The binder covered a mixed surface on a DUF4286 domain-containing protein from Sphingobacterium: strands bearing isoleucine and phenylalanine, a helical stretch rich in glutamine, and loops carrying glutamates and a histidine. All structures and binding effects described here were computed, and none was measured.

Target sequence: MYLYNISIIIEESQHHALFSWVQQSWIPTLPADTKLLKMVNSPHEGYTYCIQLIVNDEQQIQHFQSEHISSLQAHIAQHHSEKAFIFDSVMQYL

Starting antibody Fv: VH: QVQLVQSGAEVKKPGASVKVSCKAFGYKFLFQTIHWVRQAPGQGLEWVGWIFPLDAVTNYAQKFQGRVTMTRDTSISTAYMELSRLRSDDTAVYYCARMNQVLSALDIWGQGTMVTVSS VL: DIQMTQSPSSVSASVGDRVTIACRASEGVGSWLNWYQQRPGKAPQLLIYAADTLHSGVPSRFSGSGSGTDFTLTINSLQPEDFATYYCQQSQLHTVTFGGGTKLEIK

Structure prediction before any mutation:
């Protein structure tokens, strides 16, 4: 069992536009059990949000990536290049 | 201008170590992984590993586990790769490259650092 | 680990020709497949990402297609500067695997 986390780091100038799209257009397309979190006390500049999903195997991660992360990537590349960033991590429950 | 600039060529003897630097310019160094890729003369590209500058988490190809160490200094936007217990088949050009996580691609490459291991 | 198989290993072609290079992944990689061009003595350069999207500044004679396990790079109307080695690469799940490369030579 795995926790899949995607972090979105948004520069202040891009925050309103990108987060509005994330909340209103992208989040509604995700599985119902996906969690949206805002990082409190971030150690770096900008706004950091996390999207988290619990999955059973790597194939479910690959499916989520191809279905949902690709559209987030395309949107940021088109509208927020070099001013919003994403990274992900996969954690295994012990 | 976004670029990666690497340290100069190195000549080493078997058993020695080498440390290659990779300085980033023109982008948010903290938020993109730095990958290391090598190419032996006349050969293809071989992935060595990556470091994430934000938290210094690393992932090494199994072939290099135990011989490679990747580090960074965020104050000067510089990543490092150290390869120990060198042998002649470690002779290669070593590249650093930025993984642009928005593209999921290595979009900026350093110029390469030739490391020659010979007795 | 995902294995990447490129074919052919080399191609001889003339200026103006159309060339197609294949890449096969041992497991599905979705659309997370990239193509790089490496000219002799130079670092690789990103050509195509996300299977079919041209990187900034890449000429439109290059195109990519495919998804899952089977991918192609097509070069329409070869130019002298296109004689180089081409690599496919997958970047799924925090690892990177390159294909063995395809050397494109002038006939």
């Amino acid at each position: 069992m795995y926790l899949y986390n995607i972090s979105i780091i948004i520069e202040e100038s891009q925050h309103h536009a990108l987060f509005s799209w994330v909340q209103q257009s992208w989040i509604p397309t995700l599985p119902a059990d996906t969690k949206l979190l805002k990082m409190v006390n971030s150690p770096h500049e900008g706004y950091t949000y996390c999207i988290q999903l619990i999955v059973n195997d790597e194939q479910q991660i690959q499916h989520f990536q191809s279905e949902h992360i690709s559209s987030l990537q395309a949107h940021i590349a088109q509208h927020h290049s070099e001013k919003a960033f994403i990274f992900d991590s996969v954690m295994q429950y012990l | 201008q976004v670029q990666l600039v690497q340290s100069g060529a190195e000549v080493k003897k078997p058993g020695a170590s080498v440390k290659v630097s990779c300085k980033a310019f023109g982008y948010k160094f903290l938020f993109q992984t730095i990958h290391w890729v090598r190419q032996a003369p006349g050969q293809g590209l071989e992935w060595v590993g990556w470091i994430f500058p934000l938290d210094a988490v690393t992932n090494y190809a199994q072939k290099f586990q135990g011989r490679v160490t990747m580090t960074r200094d965020t104050s000067i936007s510089t990543a490092y790769m150290e390869l120990s217990r060198l042998r002649s088949d470690d002779t290669a050009v070593y590249y650093c490259a930025r993984m642009n996580q928005v593209l999921s691609a290595l979009d900026i490459w350093g110029q390469g650092t030739m490391v020659t291991v010979s007795s | 680990d995902i294995q990447m198989t490129q074919s052919p290993s080399s191609v001889s072609a003339s200026v103006g020709d159309r060339v197609t290079i294949a890449c096969r992944a041992s497991e599905g990689v979705g659309s997370w497949l990239n193509w790089y061009q490496q000219r002799p003595g130079k670092a690789p350069q990103l050509l195509i990402y996300a299977a079919d999207t041209l990187h900034s500044g890449v000429p439109s004679r290059f195109s990519g297609s495919g998804s899952g396990t089977d991918f192609t790079l097509t070069i329409n109307s070869l130019q002298p500067e296109d004689f180089a080695t081409y690599y496919c690469q997958q970047s799924q799940l925090h690892t990177v695997t390159f294909g063995g490369g395809t050397k494109l030579e002038i006939k």

Numbering runs sequentially along each chain, without an antibody scheme. Binder residues are marked heavy or light, and all others belong to the target. Each design was made from the best one so far, called the reference, which at first was the starting Fv.

The complex bearing light W32N was predicted to be about as tight as the reference. In CDR-L1, the tryptophan had rested against target Q65 and hydrogen-bonded to Q73, whereas the smaller asparagine made no lasting contact. Those interactions appeared dispensable in this setting, and the reference was retained.

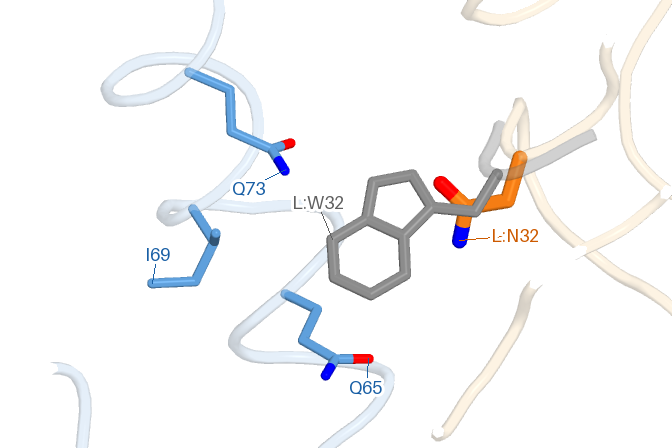
Light W32N is shown with the old side chain in gray, the new one in orange, and target Q65, I69 and Q73 in blue. These views use one predicted model apiece and draw its polar contacts as dashes; the text counts only contacts that most of the models share.

Heavy R98S was evaluated next and gave a far looser predicted binder. The arginine, at the base of CDR-H3, had formed a salt bridge with target loop residue E82. Serine, short and uncharged, lost that contact, and the binder shifted on the target. The charge pair therefore seemed to help hold it in position.

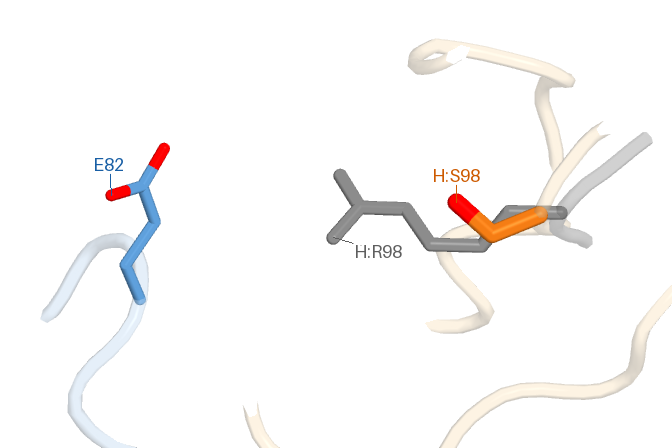
Heavy R98S is shown with target E82.

The light H94W design's engagement with the target likely remained steady. The CDR-L3 histidine had only grazed target D88, while tryptophan hydrogen-bonded to it and lay along D88, S89 and V90. This broader footprint brought no evident advantage, and the edit was set aside.

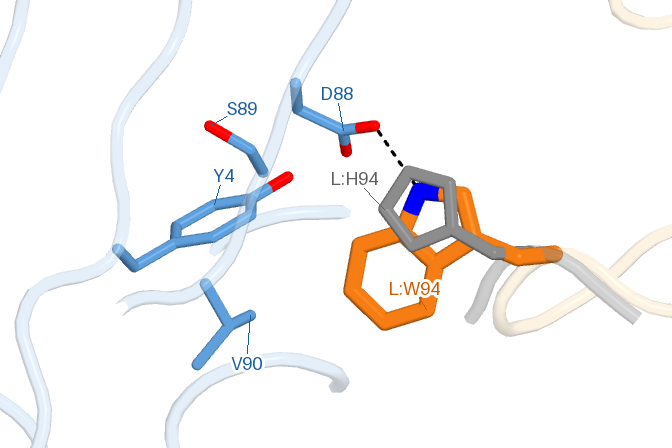
Light H94W appears beside target Y4, D88, S89 and V90.

With heavy S104N, predicted affinity was maintained. The CDR-H3 serine's hydrogen bond to target Q73 gave way to a glancing contact, and nearby heavy Q101 traded its packing against target I86 for F87. The loop apparently accommodated the change, but the reference kept its serine.

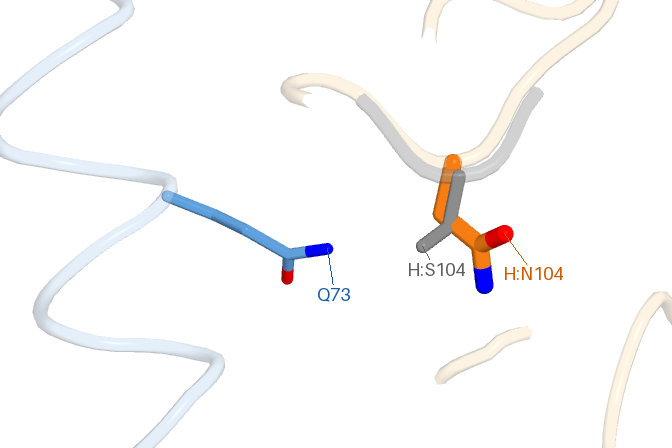
Heavy S104N is drawn with target Q73.

The heavy F31V design was dropped, with weaker modelled binding. This CDR-H1 phenylalanine had nestled among target I9, H44 and F85. Valine still met the hydrophobic pair but no longer reached H44, and heavy L54 lost contact with target F87. Fresh packing elsewhere did not compensate, suggesting that the ring's size and flat face suited this patch.

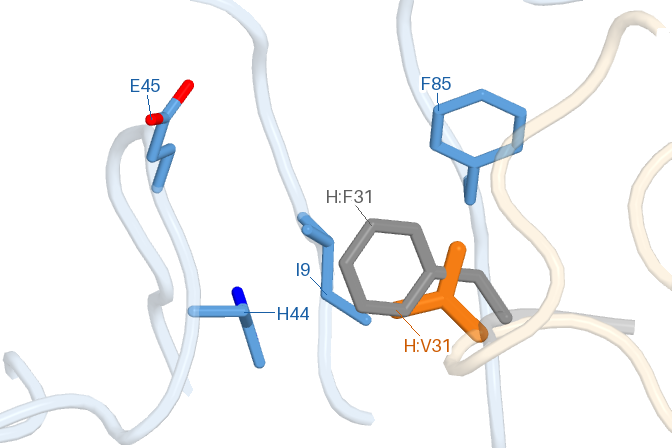
Heavy F31V appears among target I9, H44, E45 and F85.

Consider light L93E, which worsened predicted binding. The CDR-L3 leucine had brushed target E58 and Q62, and glutamate held on to neither. So little contact was lost that charge seemed a plausible cause, since a carboxylate near E58 could be repelled. Leucine stayed.

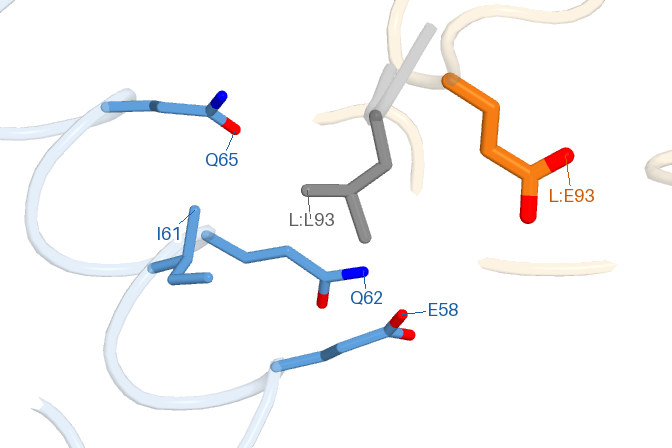
Light L93E is shown with target E58, I61, Q62 and Q65.

The complex bearing heavy Q101S was predicted to be tighter, and this design became the reference. Serine preserved this CDR-H3 position's backbone hydrogen bond to target Q73 and its contact with I86, while adding a hydrogen bond to the I86 backbone. Its short side chain probably placed a hydroxyl at a suitable distance from the strand. Heavy V102 also exchanged contact with target Q73 for I86, and heavy Q32 settled against target F85.

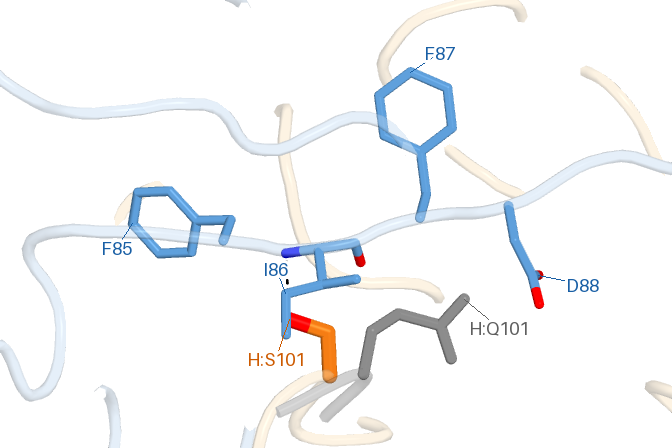
Heavy Q101S is drawn beside target F85, I86, F87 and D88.

Evaluation of heavy F31R gave a much looser binder in the prediction. Arginine formed a salt bridge with target E11, hydrogen-bonded to the E45 backbone and still touched F85, but it gave up I9 and H44. Heavy K28 gained a salt bridge with target E45 while leaving F85. The new polar interactions, which must compete with water, apparently could not replace the phenylalanine's packing.

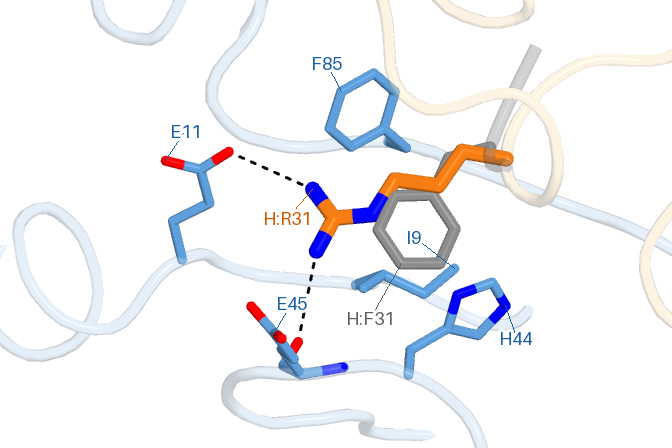
Heavy F31R appears with target I9, E11, H44, E45 and F85.

The heavy F31I/light Q92D design's predicted engagement faded sharply. Isoleucine retained the phenylalanine's partners, although heavy K28 lost both its salt bridge with target E11 and its contact with F85. In CDR-L3, aspartate gave up the glutamine's contact with target Q62. Either edit, or both, could have caused the decline.

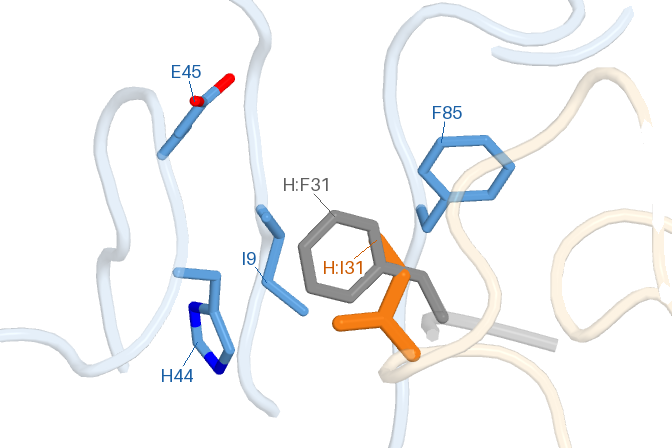
Heavy F31I is shown with target I9, H44, E45 and F85.

With heavy Q32H/light Q92L, computed affinity worsened. The CDR-H1 histidine still met target F85, and the leucine still met Q62, much as the glutamines had. Elsewhere, heavy S101 lost its backbone hydrogen bond to target Q73. That loss may have mattered, but it could not be assigned to either edit.

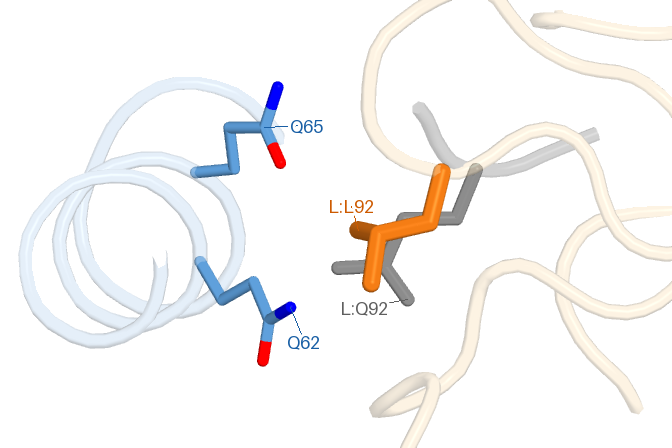
Light Q92L is drawn with target Q62 and Q65.

The heavy K28R/heavy N100Y design was dropped, as it was expected to bind less well. In CDR-H1, arginine kept the lysine's salt bridge with target E11 and its contact with F85. In CDR-H3, asparagine had merely skimmed target E82, whereas tyrosine hydrogen-bonded to the backbones of E82 and A84 and leaned on F85. Packing was lost between heavy L54 and target H44, and between light H94 and target D88. These mixed changes offered no clear explanation.

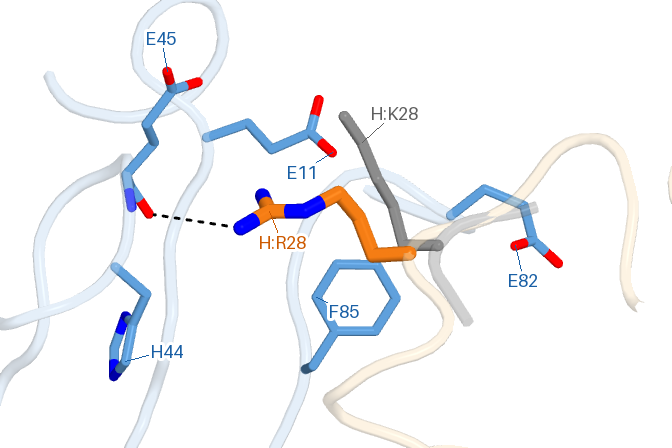
Heavy K28R appears with target E11, H44, E45, E82 and F85.

Consider heavy Q32L, which left predicted binding about where it was. Leucine lay against target F85 as glutamine had, and heavy T33 and heavy W50 came into contact with target F87. A more hydrophobic side chain seemed to offer nothing extra here, so the reference was unchanged.

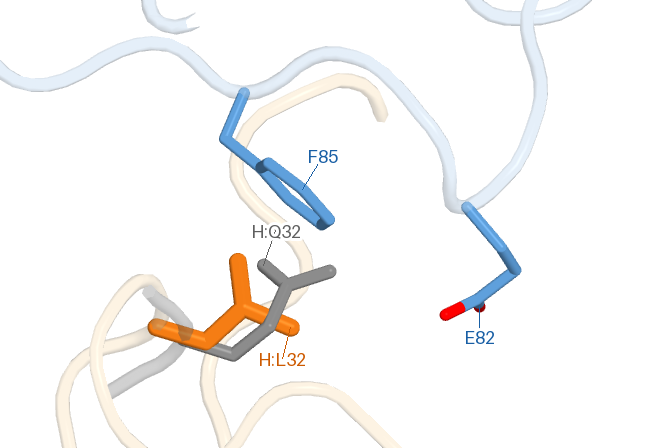
Heavy Q32L is shown beside target E82 and F85.

The complex bearing heavy L54H/light W32L was modelled as looser than the reference. In CDR-H2, histidine added a hydrogen bond to target H44 but lost the leucine's contact with F87. On the light chain, leucine only grazed target Q65, where tryptophan had covered Q65 and I69 and hydrogen-bonded to Q73. The earlier tolerance of light W32N cast some suspicion on the heavy edit, but neither of these edits was tested alone.

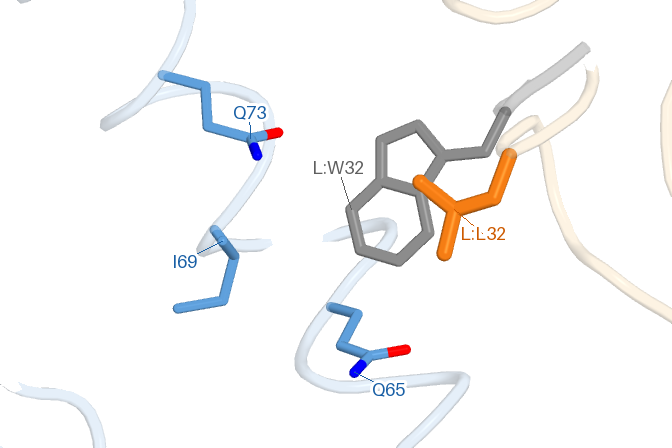
Light W32L is drawn with target Q65, I69 and Q73.

Heavy V102S, when evaluated, gave a tighter predicted binder and joined heavy Q101S in the reference. Serine stayed against target helix residues I76 and A77 but let go of I86. Meanwhile, heavy T33 and heavy W50 closed onto target F87, and light W32 onto target Q73. A smaller CDR-H3 residue may have let the surrounding loops settle, although the same F87 contacts had appeared before without a gain.

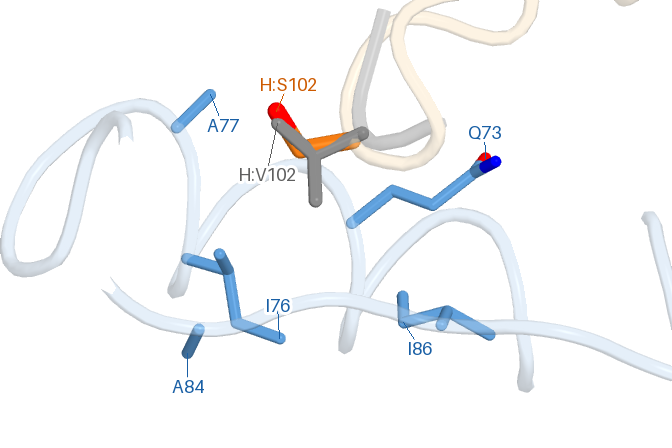
Heavy V102S appears among target Q73, I76, A77, A84 and I86.

The heavy R98H design's engagement likely fell steeply, and its position on the target could not be modelled reliably. Histidine is shorter than arginine and mostly uncharged at neutral pH, making it a poor substitute in the salt bridge with target E82. Together with the serine result, this suggested a need for reach and positive charge.

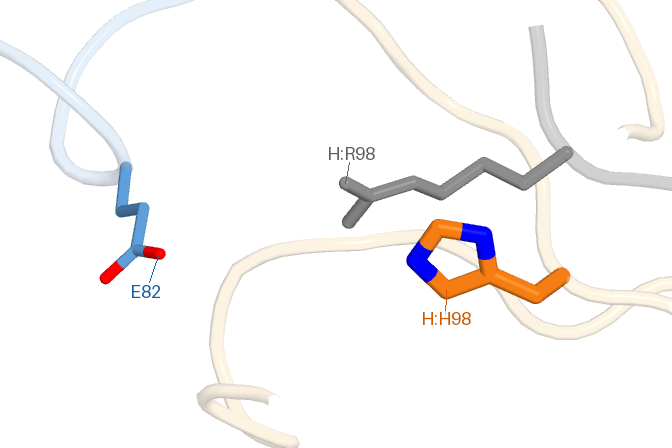
Heavy R98H is shown with target E82.

With heavy L103Y/light Q92S, predicted affinity worsened greatly. In the reference, the CDR-H3 leucine had lightly touched target A77, while the glutamine lay against Q62 and hydrogen-bonded to Q65. No dependable arrangement emerged for the new complex, so crowding by tyrosine and lost reach with serine remained only possibilities.

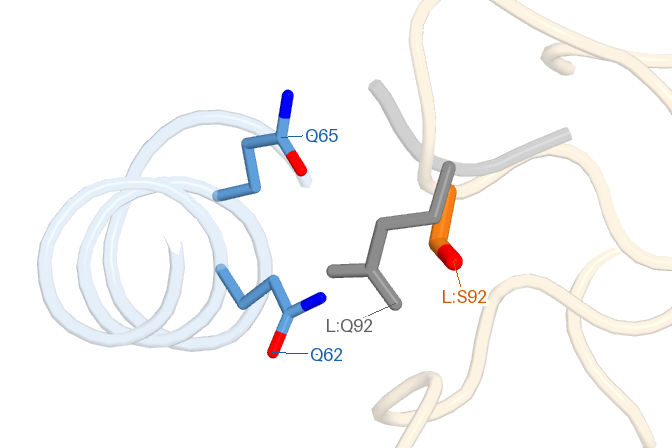
Light Q92S, laid onto the earlier design's pose, is shown with target Q62 and Q65.

The heavy T33K/light W32Y design was a keeper, with better predicted binding. Tyrosine preserved the tryptophan's contacts with target Q65 and Q73, including the hydrogen bond to Q73. It left I69 but added a hydrogen bond to the Q65 backbone. The CDR-H1 lysine made no persistent contact, where threonine had touched target F87. Heavy L54 gained contact with F87 as heavy W50 lost it, and light Q92 hydrogen-bonded to the backbone of target Q62. A ring with a hydroxyl plausibly suited this polar helix, but the credit belonged to the pair.

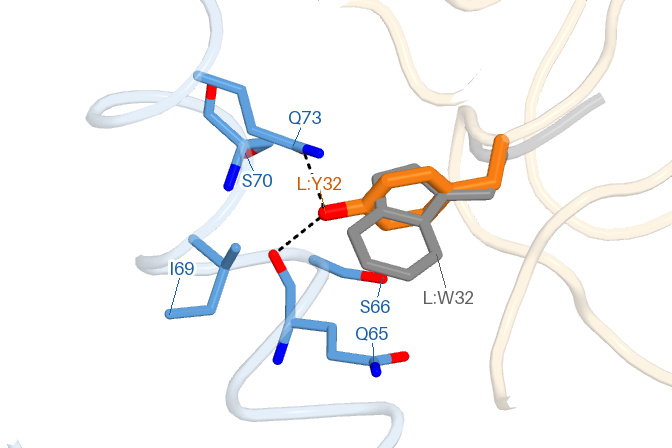
Light W32Y is drawn with target Q65, S66, I69, S70 and Q73.

That design was the best overall. It carried heavy T33K/Q101S/V102S and light W32Y, and was predicted to bind far better than the start, through a confidently modelled interface.

Final sequence: VH: QVQLVQSGAEVKKPGASVKVSCKAFGYKFLFQKIHWVRQAPGQGLEWVGWIFPLDAVTNYAQKFQGRVTMTRDTSISTAYMELSRLRSDDTAVYYCARMNSSLSALDIWGQGTMVTVSS VL: DIQMTQSPSSVSASVGDRVTIACRASEGVGSYLNWYQQRPGKAPQLLIYAADTLHSGVPSRFSGSGSGTDFTLTINSLQPEDFATYYCQQSQLHTVTFGGGTKLEIK

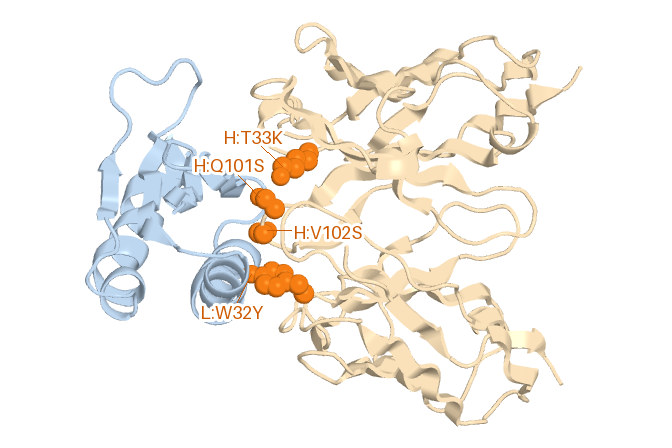
The whole final complex is shown with the target in pale blue, the binder in pale orange, and side chains that differ from the start as orange spheres.

Against this target, the predictions most clearly favored a long, positive arginine at heavy 98 to pair with target E82, and a phenylalanine at heavy 31 to span target I9, H44 and F85. They preferred small serines at heavy 101 and heavy 102, where CDR-H3 met both the I86 strand and the helix bearing Q73, I76 and A77. Around these, the best design kept heavy K28 paired with target E11, and hydrophobic heavy F52 and heavy L54 over target F87. Along the helical surface it used tyrosine at light 32, favored in combination with lysine at heavy 33, together with glutamine at light 92 and leucine at light 93.

The predictions argued against short or neutral replacements at heavy 98, smaller or charged ones at heavy 31, and an acid at light 93 near target E58. Every design that replaced light Q92 also fared worse, though each carried another edit. Added bulk or extra hydrogen bonds alone did not ensure better predicted binding, and each gain came with the E82 salt bridge and the phenylalanine's packing still in place.